Reading substitutions in a nanobody against an NTF2 family protein

The target is a bacterial protein of the nuclear transport factor 2 family, or possibly one domain of it. Its site combines a helical stretch, several strands and neighbouring loops.

Target sequence: MITFEVSEIIRTKKAQYCRFVDTKQWDGLSRLILPDAKFIFFGVDGGILHEFDSLQTWIELTAATLDGAHTSHRVSNSELTLLSKGQVAAIWAMEDYLLLRAKDGNPAQTMRGYGHYHEIWKQWDSDWFLAKLELTRTILEFKAAARSN

Starting nanobody: QVQLVESGGGVVQTGDSLMLSCTVSGHTLRNSAVGWFRQTPRKQREFVAAINWRLGSTIYGNSVKGRFTVSRDNAKNMVYLRMNSLKPEDTAVYFCAVARYPTFEILYEELYDYWGQGTQVTVSS

A model of the two together, with the target as the first chain:
């Protein structure tokens, strides 16, 4: 059975994950994640978009991808399950909203997605770290931003 | 003006290999992704492959993974699609395209701002 203390630690760290991505605090984000963490991102059709076998490669792509974009990541409806001593599975409902700025005569664009994070958190030296993250999407919506004057 | 020019299309036999090229001019690719899409008369445009320019990371559509390879030449502002083990189902017009923001969602055509004219690939039985 997962303890209340462990569940609150993991919920706090996932909230920090979302905030650090949205505020582009990549060093803070890296401190939440194991160096050999695995990342898998799926599209709405269930196909794999991206895979990463290390924190470094994932952080570099994420930072490059979001450079100049504004984002909001929200998670809710957490489901935390103890798999074994020092290993917790976490499922989060997630929503993201990305504002991609207008550039080179093209209008601004928004991307809004809904889905779930499927994660493994592992204990190391009395603290908890993200070891695996899969993102599955159920809805993805693209929209041109409002016209400017 | 941004221009994309595909080349290398043609008629080949089942099992053959073919390499397409895309030259991008008028746009700095450093913070961009370049993708390949294909279109047949009966189907919606299908994602084939993409490459993040800065990092060199690649993503492939399920129907081509393991057979196709996308690569880039930074000095020439060119992207290549090497197609191995071609099948009749690969027959299509192939387009290259540029996304100004190389998001994780680069398989979705809505994120691509600039498109080439396309090059025909025909794979005979």
């Amino acid at each position: 059975m997962i303890t209340f203390e462990v569940s609150e630690i993991i919920r706090t760290k996932k909230a920090q994950y979302c905030r650090f991505v949205d505020t582009k605090q990549w060093d803070g984000l890296s401190r939440l994640i194991l160096p050999d963490a695995k990342f898998i991102f799926f599209g709405v059709d269930g196909g794999i978009l991206h895979e990463f076998d290390s924190l470094q490669t994932w952080i570099e792509l994420t930072a490059a991808t979001l450079d100049g974009a504004h984002t909001s990541h929200r998670v809710s409806n957490s489901e935390l399950t103890l798999l074994s001593k020092g290993q917790v599975a976490a499922i989060w409902a997630m929503e993201d909203y990305l504002l991609l700025r207008a550039k080179d005569g093209n209008p601004a664009q928004t991307m809004r997605g809904y889905g779930h994070y499927h994660e493994i958190w592992k204990q190391w030296d009395s603290d908890w770290f993200l070891a695996k993250l899969e993102l599955t999407r159920t809805i993805l919506e693209f929209k041109a931003a409002a016209r400017s004057n | 003006q941004v221009q994309l020019v595909e080349s290398g299309g043609g008629v080949v036999q089942t099992g053959d290999s073919l390499m397409l090229s895309c030259t991008v001019s008028g746009h700095t690719l450093r913070n961009s992704a370049v993708g390949w899409f294909r279109q047949t008369p009966r189907k919606q445009r299908e994602f084939v492959a993409a490459i993040n320019w800065r990092l060199g990371s690649t993503i492939y559509g399920n129907s081509v993974k393991g057979r196709f390879t996308v690569s880039r030449d930074n000095a020439k502002n060119m992207v290549y699609l090497r197609m191995n083990s071609l099948k009749p189902e690969d027959t299509a017009v192939y387009f290259c395209a540029v996304a100004r923001y190389p998001t994780f969602e680069i398989l979705y055509e809505e994120l691509y701002d600039y498109w080439g004219q396309g090059t025909q690939v025909t794979v005979s039985s």

All structures and outcomes here come from computation, and none has been measured. Residues are numbered sequentially along each chain, without an antibody numbering scheme. Every substitution is in the nanobody, and each design is compared with the parent sequence, the best one so far.

What happens with L111S in the CDR3 loop? Prediction: a loss. The binder's Leu111 rests against the target's Phe142, and with serine the complex has no reliable placement. A small polar side chain probably cannot replace leucine's nonpolar cover for that ring.

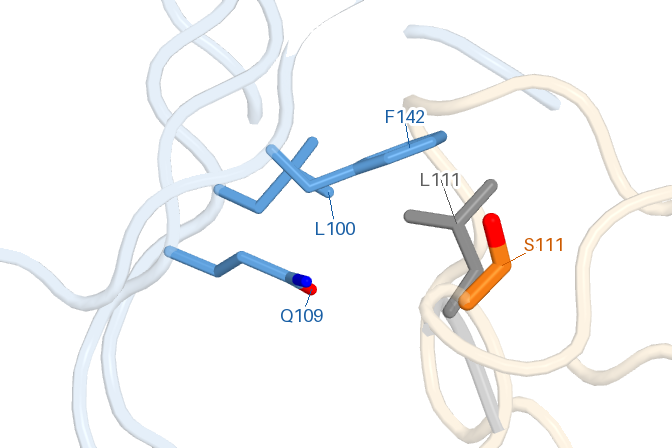
L111S laid onto the parent's pose, with the old side chain gray, the new one orange and the target's Leu100, Gln109 and Phe142 blue. Dashes in these pictures mark polar contacts in a single prediction; the description keeps to bonds found in a majority of the models.

How does T103R, also in CDR3, fare? Prediction: it is harmful. The binder's Thr103 only grazes the target's His50 and Thr65, yet arginine leaves the binding mode uncertain. A long, charged side chain may be hard to accommodate there.

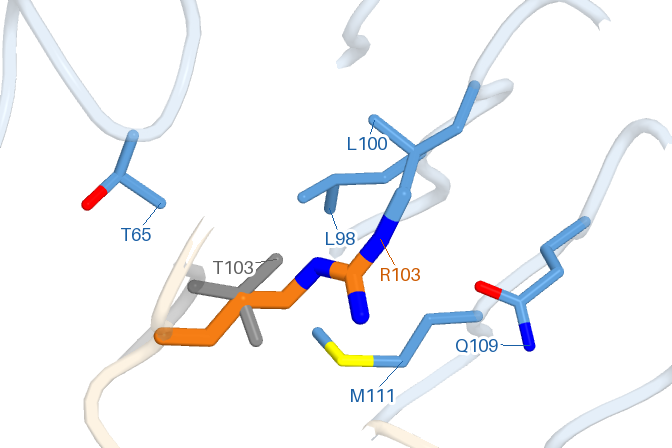
T103R with the target's Thr65, Leu98, Leu100, Gln109 and Met111.

What does reversing a CDR3 charge with D113R do? Prediction: a loss. The binder's Asp113 has no consistent partner on the target, and the arginine variant has no dependable pose. The contacts do not explain this result.

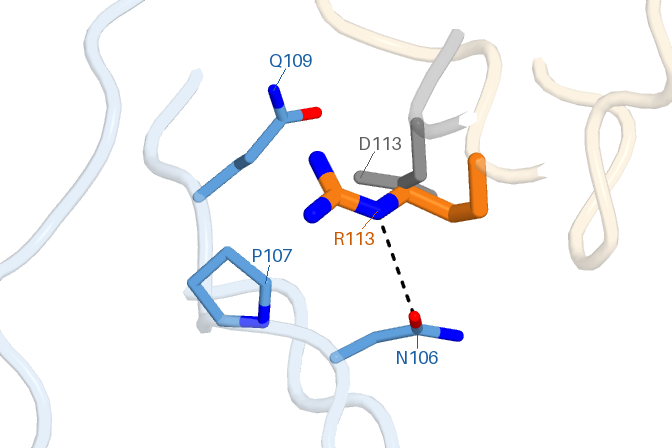
D113R with the target's Asn106, Pro107 and Gln109.

What follows from L107N in CDR3? Prediction: a large gain. Leucine lies against the target's Leu49, whereas asparagine hardly reaches it, and the nanobody shifts. The binder's Thr103 now meets the target's Leu61 and hydrogen-bonds to Thr65. The binder's Phe104 trades the target's Phe41 and Leu61 for Thr65, while the binder's Pro102 loses its backbone bond to that threonine. Giving up one nonpolar contact may let the loop settle better elsewhere. L107N joins the parent sequence.

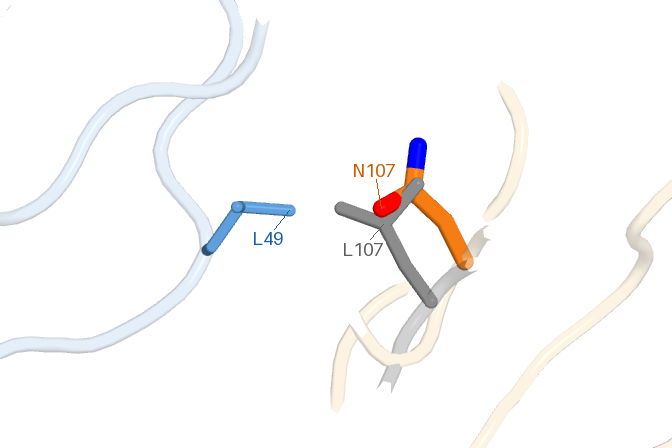
L107N with the target's Leu49.

How does Y108P affect CDR3? Prediction: it is very harmful. The binder's Tyr108 lies against the target's Leu140 and Phe142, and proline yields no trustworthy pose. It removes a broad aromatic surface and restricts the backbone, either of which could matter.

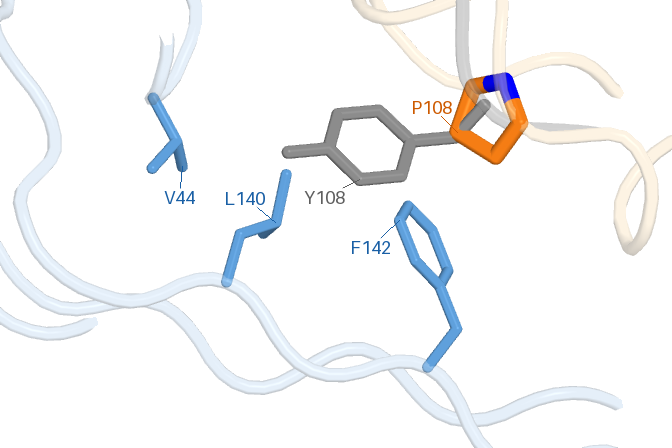
Y108P with the target's Val44, Leu140 and Phe142.

And Y101V, earlier in the same loop? Prediction: a large loss. The binder's Tyr101 touches the target's Thr65 and Leu100 and hydrogen-bonds to the backbone of the target's Arg101. With valine, the placement is uncertain. In this parent, the loop may depend on tyrosine's reach.

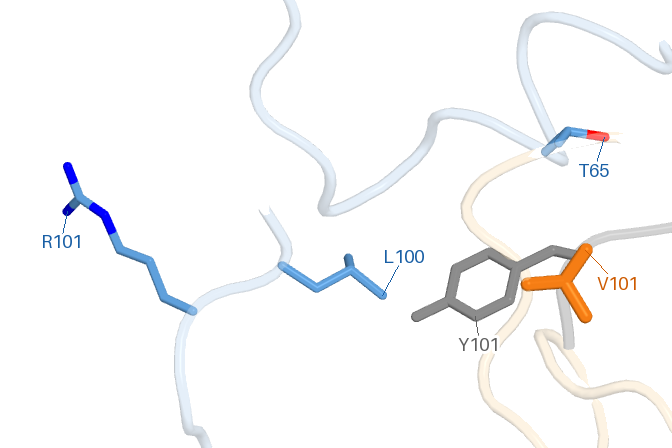
Y101V with the target's Thr65, Leu100 and Arg101.

What comes of E110D, which shortens a CDR3 acid? Prediction: a large loss. Both residues make a backbone hydrogen bond to the target's Gln109 and contact Phe142, but the pose moves. The binder's Asn107 gains the target's Leu49, while the binder's Arg100 loses the target's Lys103, its Tyr101 loses the bond to the target's Arg101, and its Thr103 leaves the target's Leu61. The cost seems to arise along the loop, away from the substitution itself.

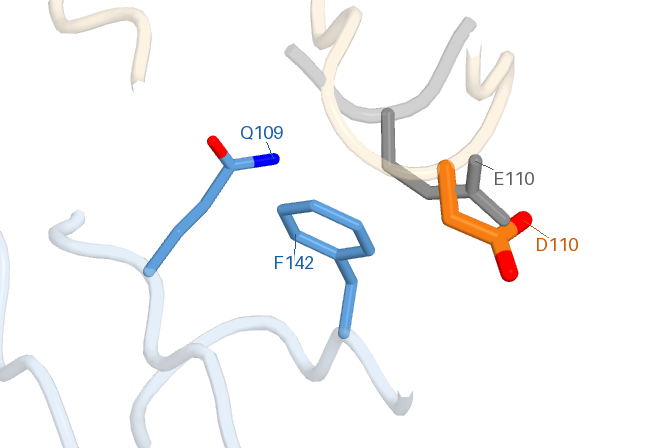
E110D with the target's Gln109 and Phe142.

What about D113N, which trades an acid for an amide? Prediction: it is strongly harmful. In this parent, the binder's Asp113 brushes the target's Lys103 and Asn106, and asparagine gives no dependable pose. Since the two side chains have similar shapes, the charge may matter, though such faint contacts cannot establish that.

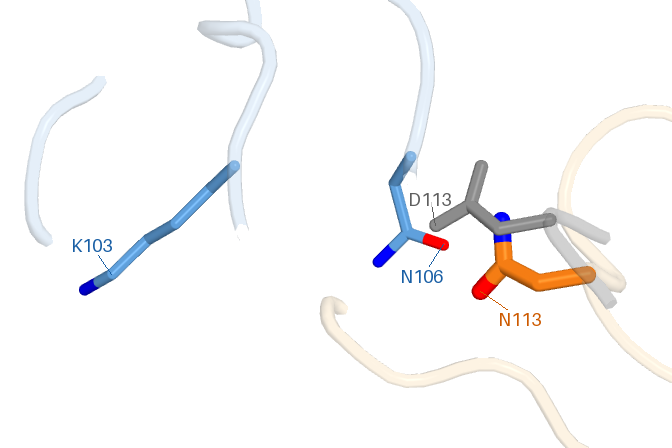
D113N with the target's Lys103 and Asn106.

Where does E105L in CDR3 lead? Prediction: to a large loss. The binder's Glu105 lies along the target's Leu49, Arg137 and Leu140 and forms a salt bridge with the arginine. The leucine variant cannot be placed reliably. Leucine could supply nonpolar contact, but it probably leaves Arg137 without a needed charge partner.

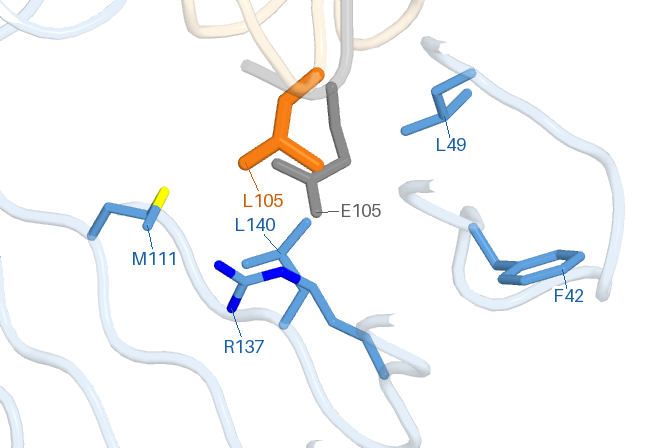
E105L with the target's Phe42, Leu49, Met111, Arg137 and Leu140.

How does D113P compare with the parent sequence? Prediction: another large loss. Aspartate's light contact with the target's Lys103 and Asn106 gives way to an unresolved binding mode. Proline constrains the backbone, but the feature common to the replacements here is removal of the carboxylate.

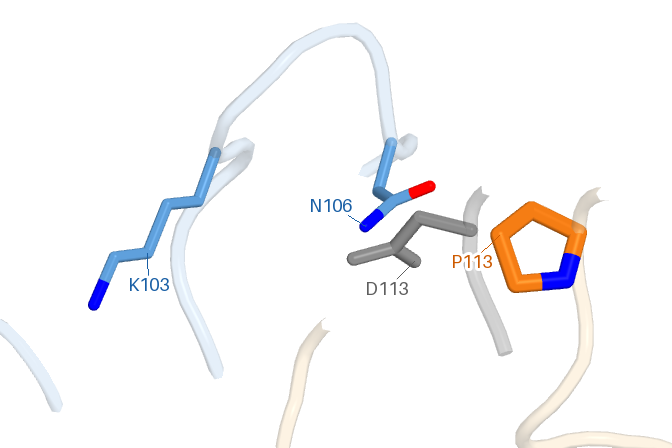
D113P with the target's Lys103 and Asn106.

What does H27D/Y108T/D113S do across CDR1 and CDR3? Prediction: the combination is very harmful, with no reliable pose. The binder's His27 has no regular target contact, its Tyr108 covers the target's Leu140 and Phe142, and its Asp113 skims the target's Lys103 and Asn106. Losing the ring or the acid would fit earlier results, but no single substitution can be blamed.

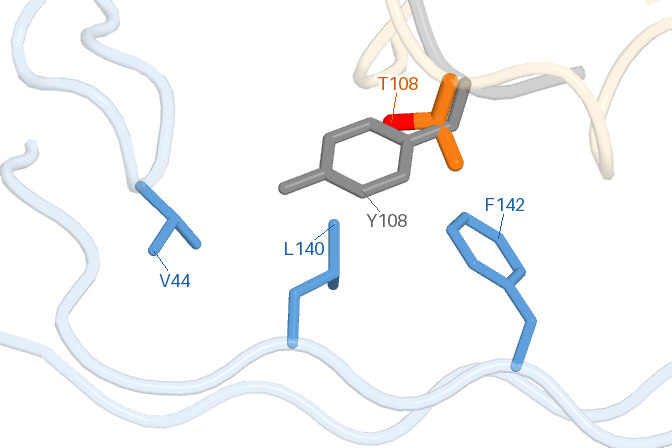
Y108T with the target's Val44, Leu140 and Phe142.

What is the effect of Y101E? Prediction: a large loss, again without a dependable placement. The binder gives up the tyrosine that contacts the target's Thr65 and Leu100 and bonds to the Arg101 backbone. A flexible acid is plausibly a poor stand-in against that partly nonpolar surface.

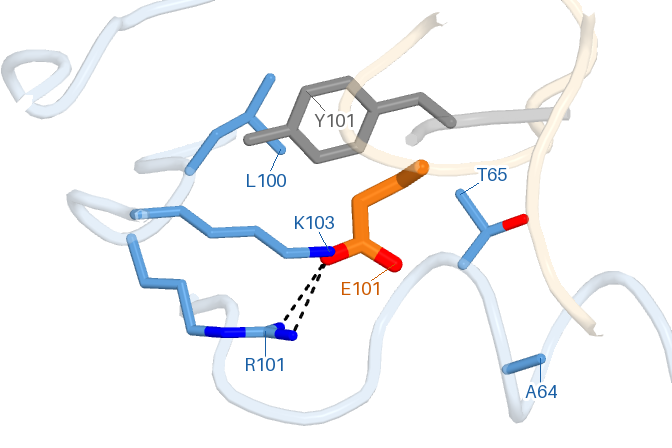
Y101E with the target's Ala64, Thr65, Leu100, Arg101 and Lys103.

How does the nanobody respond to F104A in CDR3? Prediction: it is strongly harmful. The binder's Phe104 nestles among the target's Thr65, Leu66, Leu98, Leu100 and Met111, with its backbone bonded to His50. Alanine leaves the pose in doubt, probably because a methyl group fills too little of this hydrophobic pocket.

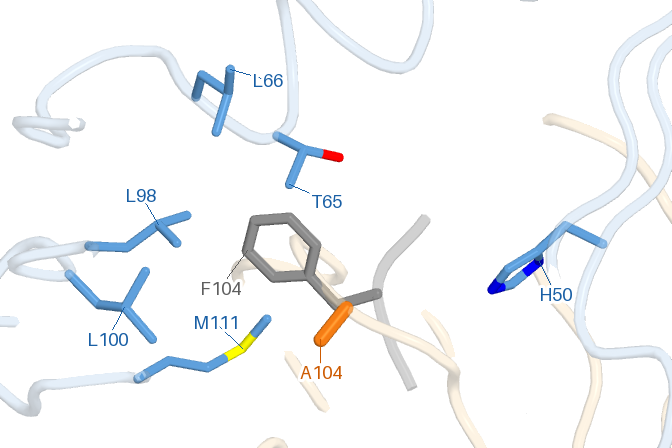
F104A laid onto the parent's pose, with the target's His50, Thr65, Leu66, Leu98, Leu100 and Met111.

What does R100M in CDR3 change? Prediction: it is harmless, with no clear gain. The binder's Arg100 contacts the target's Lys103 and bonds to the backbone of the target's Arg101, close to that residue's like charge. Methionine instead makes a backbone bond to Lys103. Elsewhere, the binder's Asn52 gains the target's His50 and its Pro102 bonds to the target's Thr65. The binder's Tyr101 now leans on the target's Arg101 but loses its bond there and its contact with Leu100, and the binder's Thr103 leaves the target's Leu61. These changes appear to cancel, and the parent keeps arginine.

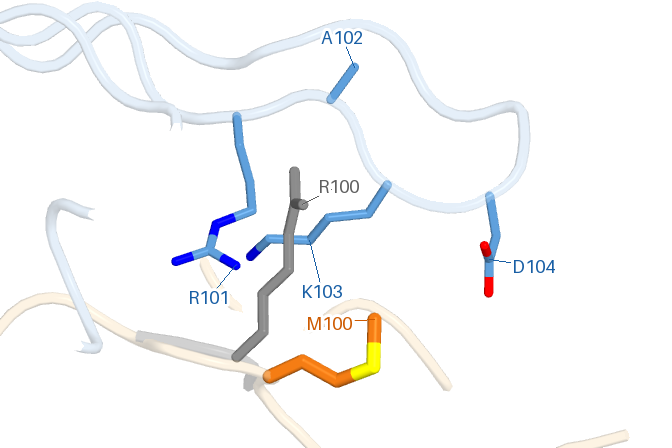
R100M with the target's Arg101, Ala102, Lys103 and Asp104.

What results from T28D/Y101V/T103L? Prediction: a gain. Position 28 in CDR1 has no lasting target contact before or after. The binder's Val101 keeps the target's Thr65 but gives up tyrosine's Leu100 contact and Arg101 bond. Where the binder's Thr103 touched the target's Leu61 and bonded to His50 and Thr65, leucine lies against His50, Phe52, Leu61 and Thr65, with a backbone bond to Thr65. The binder's Pro102 also settles onto the target's Leu61 and Thr65.

Y101V alone is predicted to be very harmful, so its effect depends on its companions. Broader nonpolar packing around position 103 may compensate, although no design isolates T103L. All three substitutions enter the parent sequence.

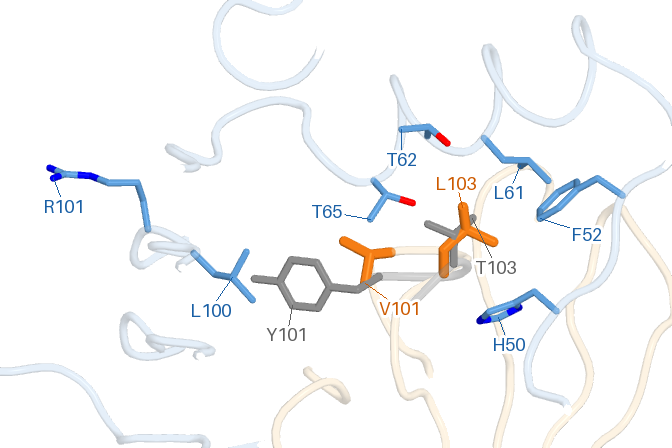
T103L and Y101V with the target's His50, Phe52, Leu61, Thr65, Leu100 and Arg101.

How does I59S in CDR2 turn out? Prediction: it is harmful. Serine, like isoleucine, contacts the target's Leu49, but the nanobody repositions. The binder's Phe104 gains the target's Phe41, Phe52 and Leu61. Meanwhile, the binder's Asn31 leaves the target's Ala64, and its Arg54 loses both the target's Leu61 and a salt bridge to Glu60. Isoleucine's bulk may help hold CDR1 and CDR2 against the helix.

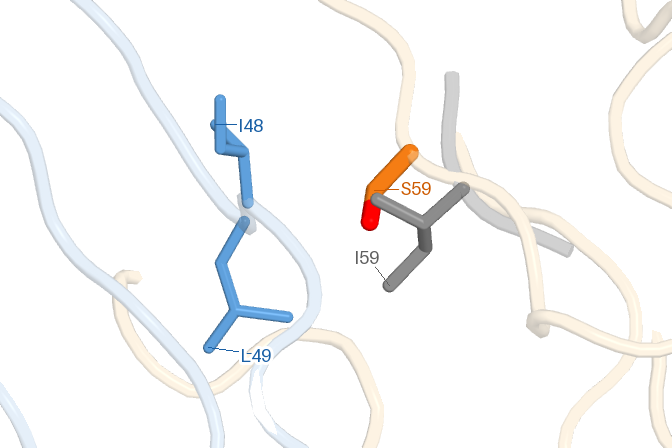
I59S with the target's Ile48 and Leu49.

What happens with Y114L at the end of CDR3? Prediction: a large loss. The binder's Tyr114 hydrogen-bonds to the target's Asp104, whereas leucine, lacking a hydroxyl, merely skims the target's Ser148. As the pose shifts, the binder's Val101 and Glu110 gain contacts, but its Arg100 approaches the like charge of the target's Arg101. The binder's Leu103, Phe104 and Glu105 lose packing against the target's His50, Leu66 and Arg137, respectively. The tyrosine's bond may steady the whole loop.

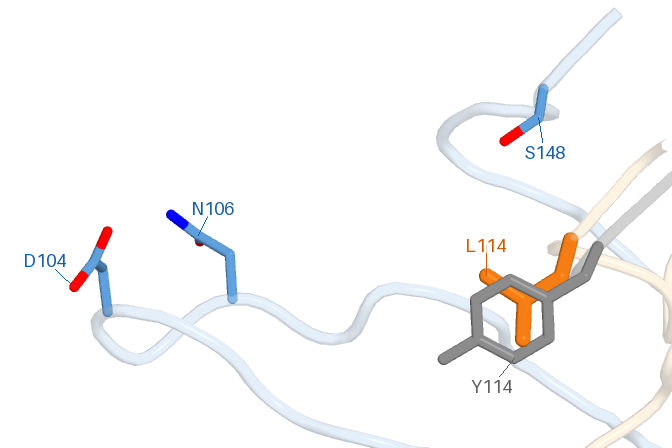
Y114L with the target's Asp104, Asn106 and Ser148.

What does F104L do? Prediction: it is helpful. Leucine preserves phenylalanine's backbone bond to the target's His50 and its contacts with Thr65, Leu98 and Met111, while exchanging Leu66 for Leu100. The binder's Arg100 also gains the target's Leu100 and a bond to the Arg101 backbone. Taken with the alanine result, this suggests that the pocket needs nonpolar bulk but does not require a ring. F104L is kept.

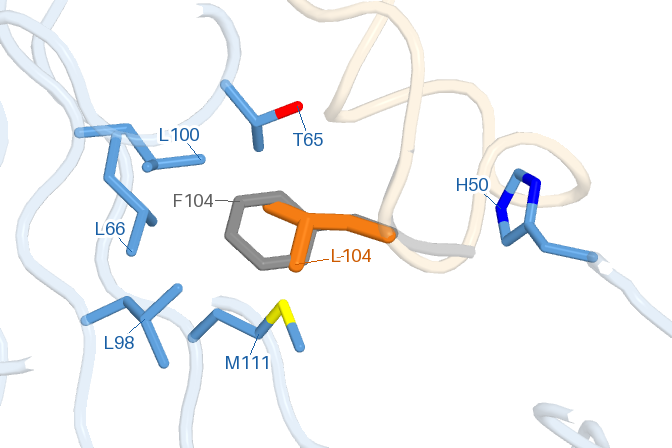
F104L with the target's His50, Thr65, Leu66, Leu98, Leu100 and Met111.

The best design overall carries T28D/Y101V/T103L/F104L/L107N. It is predicted to be a large gain over the start, with a confidently modelled interface.

Its sequence: QVQLVESGGGVVQTGDSLMLSCTVSGHDLRNSAVGWFRQTPRKQREFVAAINWRLGSTIYGNSVKGRFTVSRDNAKNMVYLRMNSLKPEDTAVYFCAVARVPLLEINYEELYDYWGQGTQVTVSS

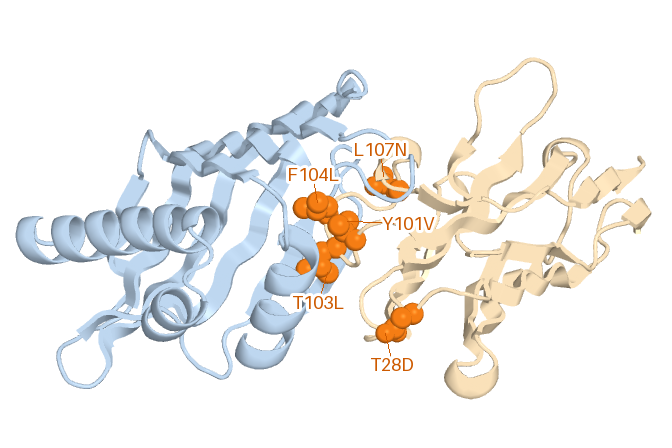
The whole final complex, with the target pale blue, the binder pale orange and side chains that differ from the start as orange spheres.

For this target, the predictions favor a binder whose CDR3 carries most of the interface. Leucine at 104 suits the pocket lined by the target's Leu98, Leu100 and Met111, and leucine at 103, supported only in combination, covers the target's His50, Phe52 and Leu61. The binder's Tyr108 and Leu111 provide large nonpolar surfaces for the target's Phe142, and its Ile59 does the same for the target's Leu49.

Among polar features, the predictions favor glutamate at 105 for the target's Arg137, tyrosine at 114 for the target's Asp104, and full-length glutamate at 110. They also favor aspartate at 113, for reasons the contacts leave unclear, and asparagine over leucine at 107. Position 100 accepts arginine or methionine. They argue against arginine at 103, alanine at 104, proline at 108, serine at 59 or 111, and replacing the binder's Tyr101 with valine or glutamate on its own.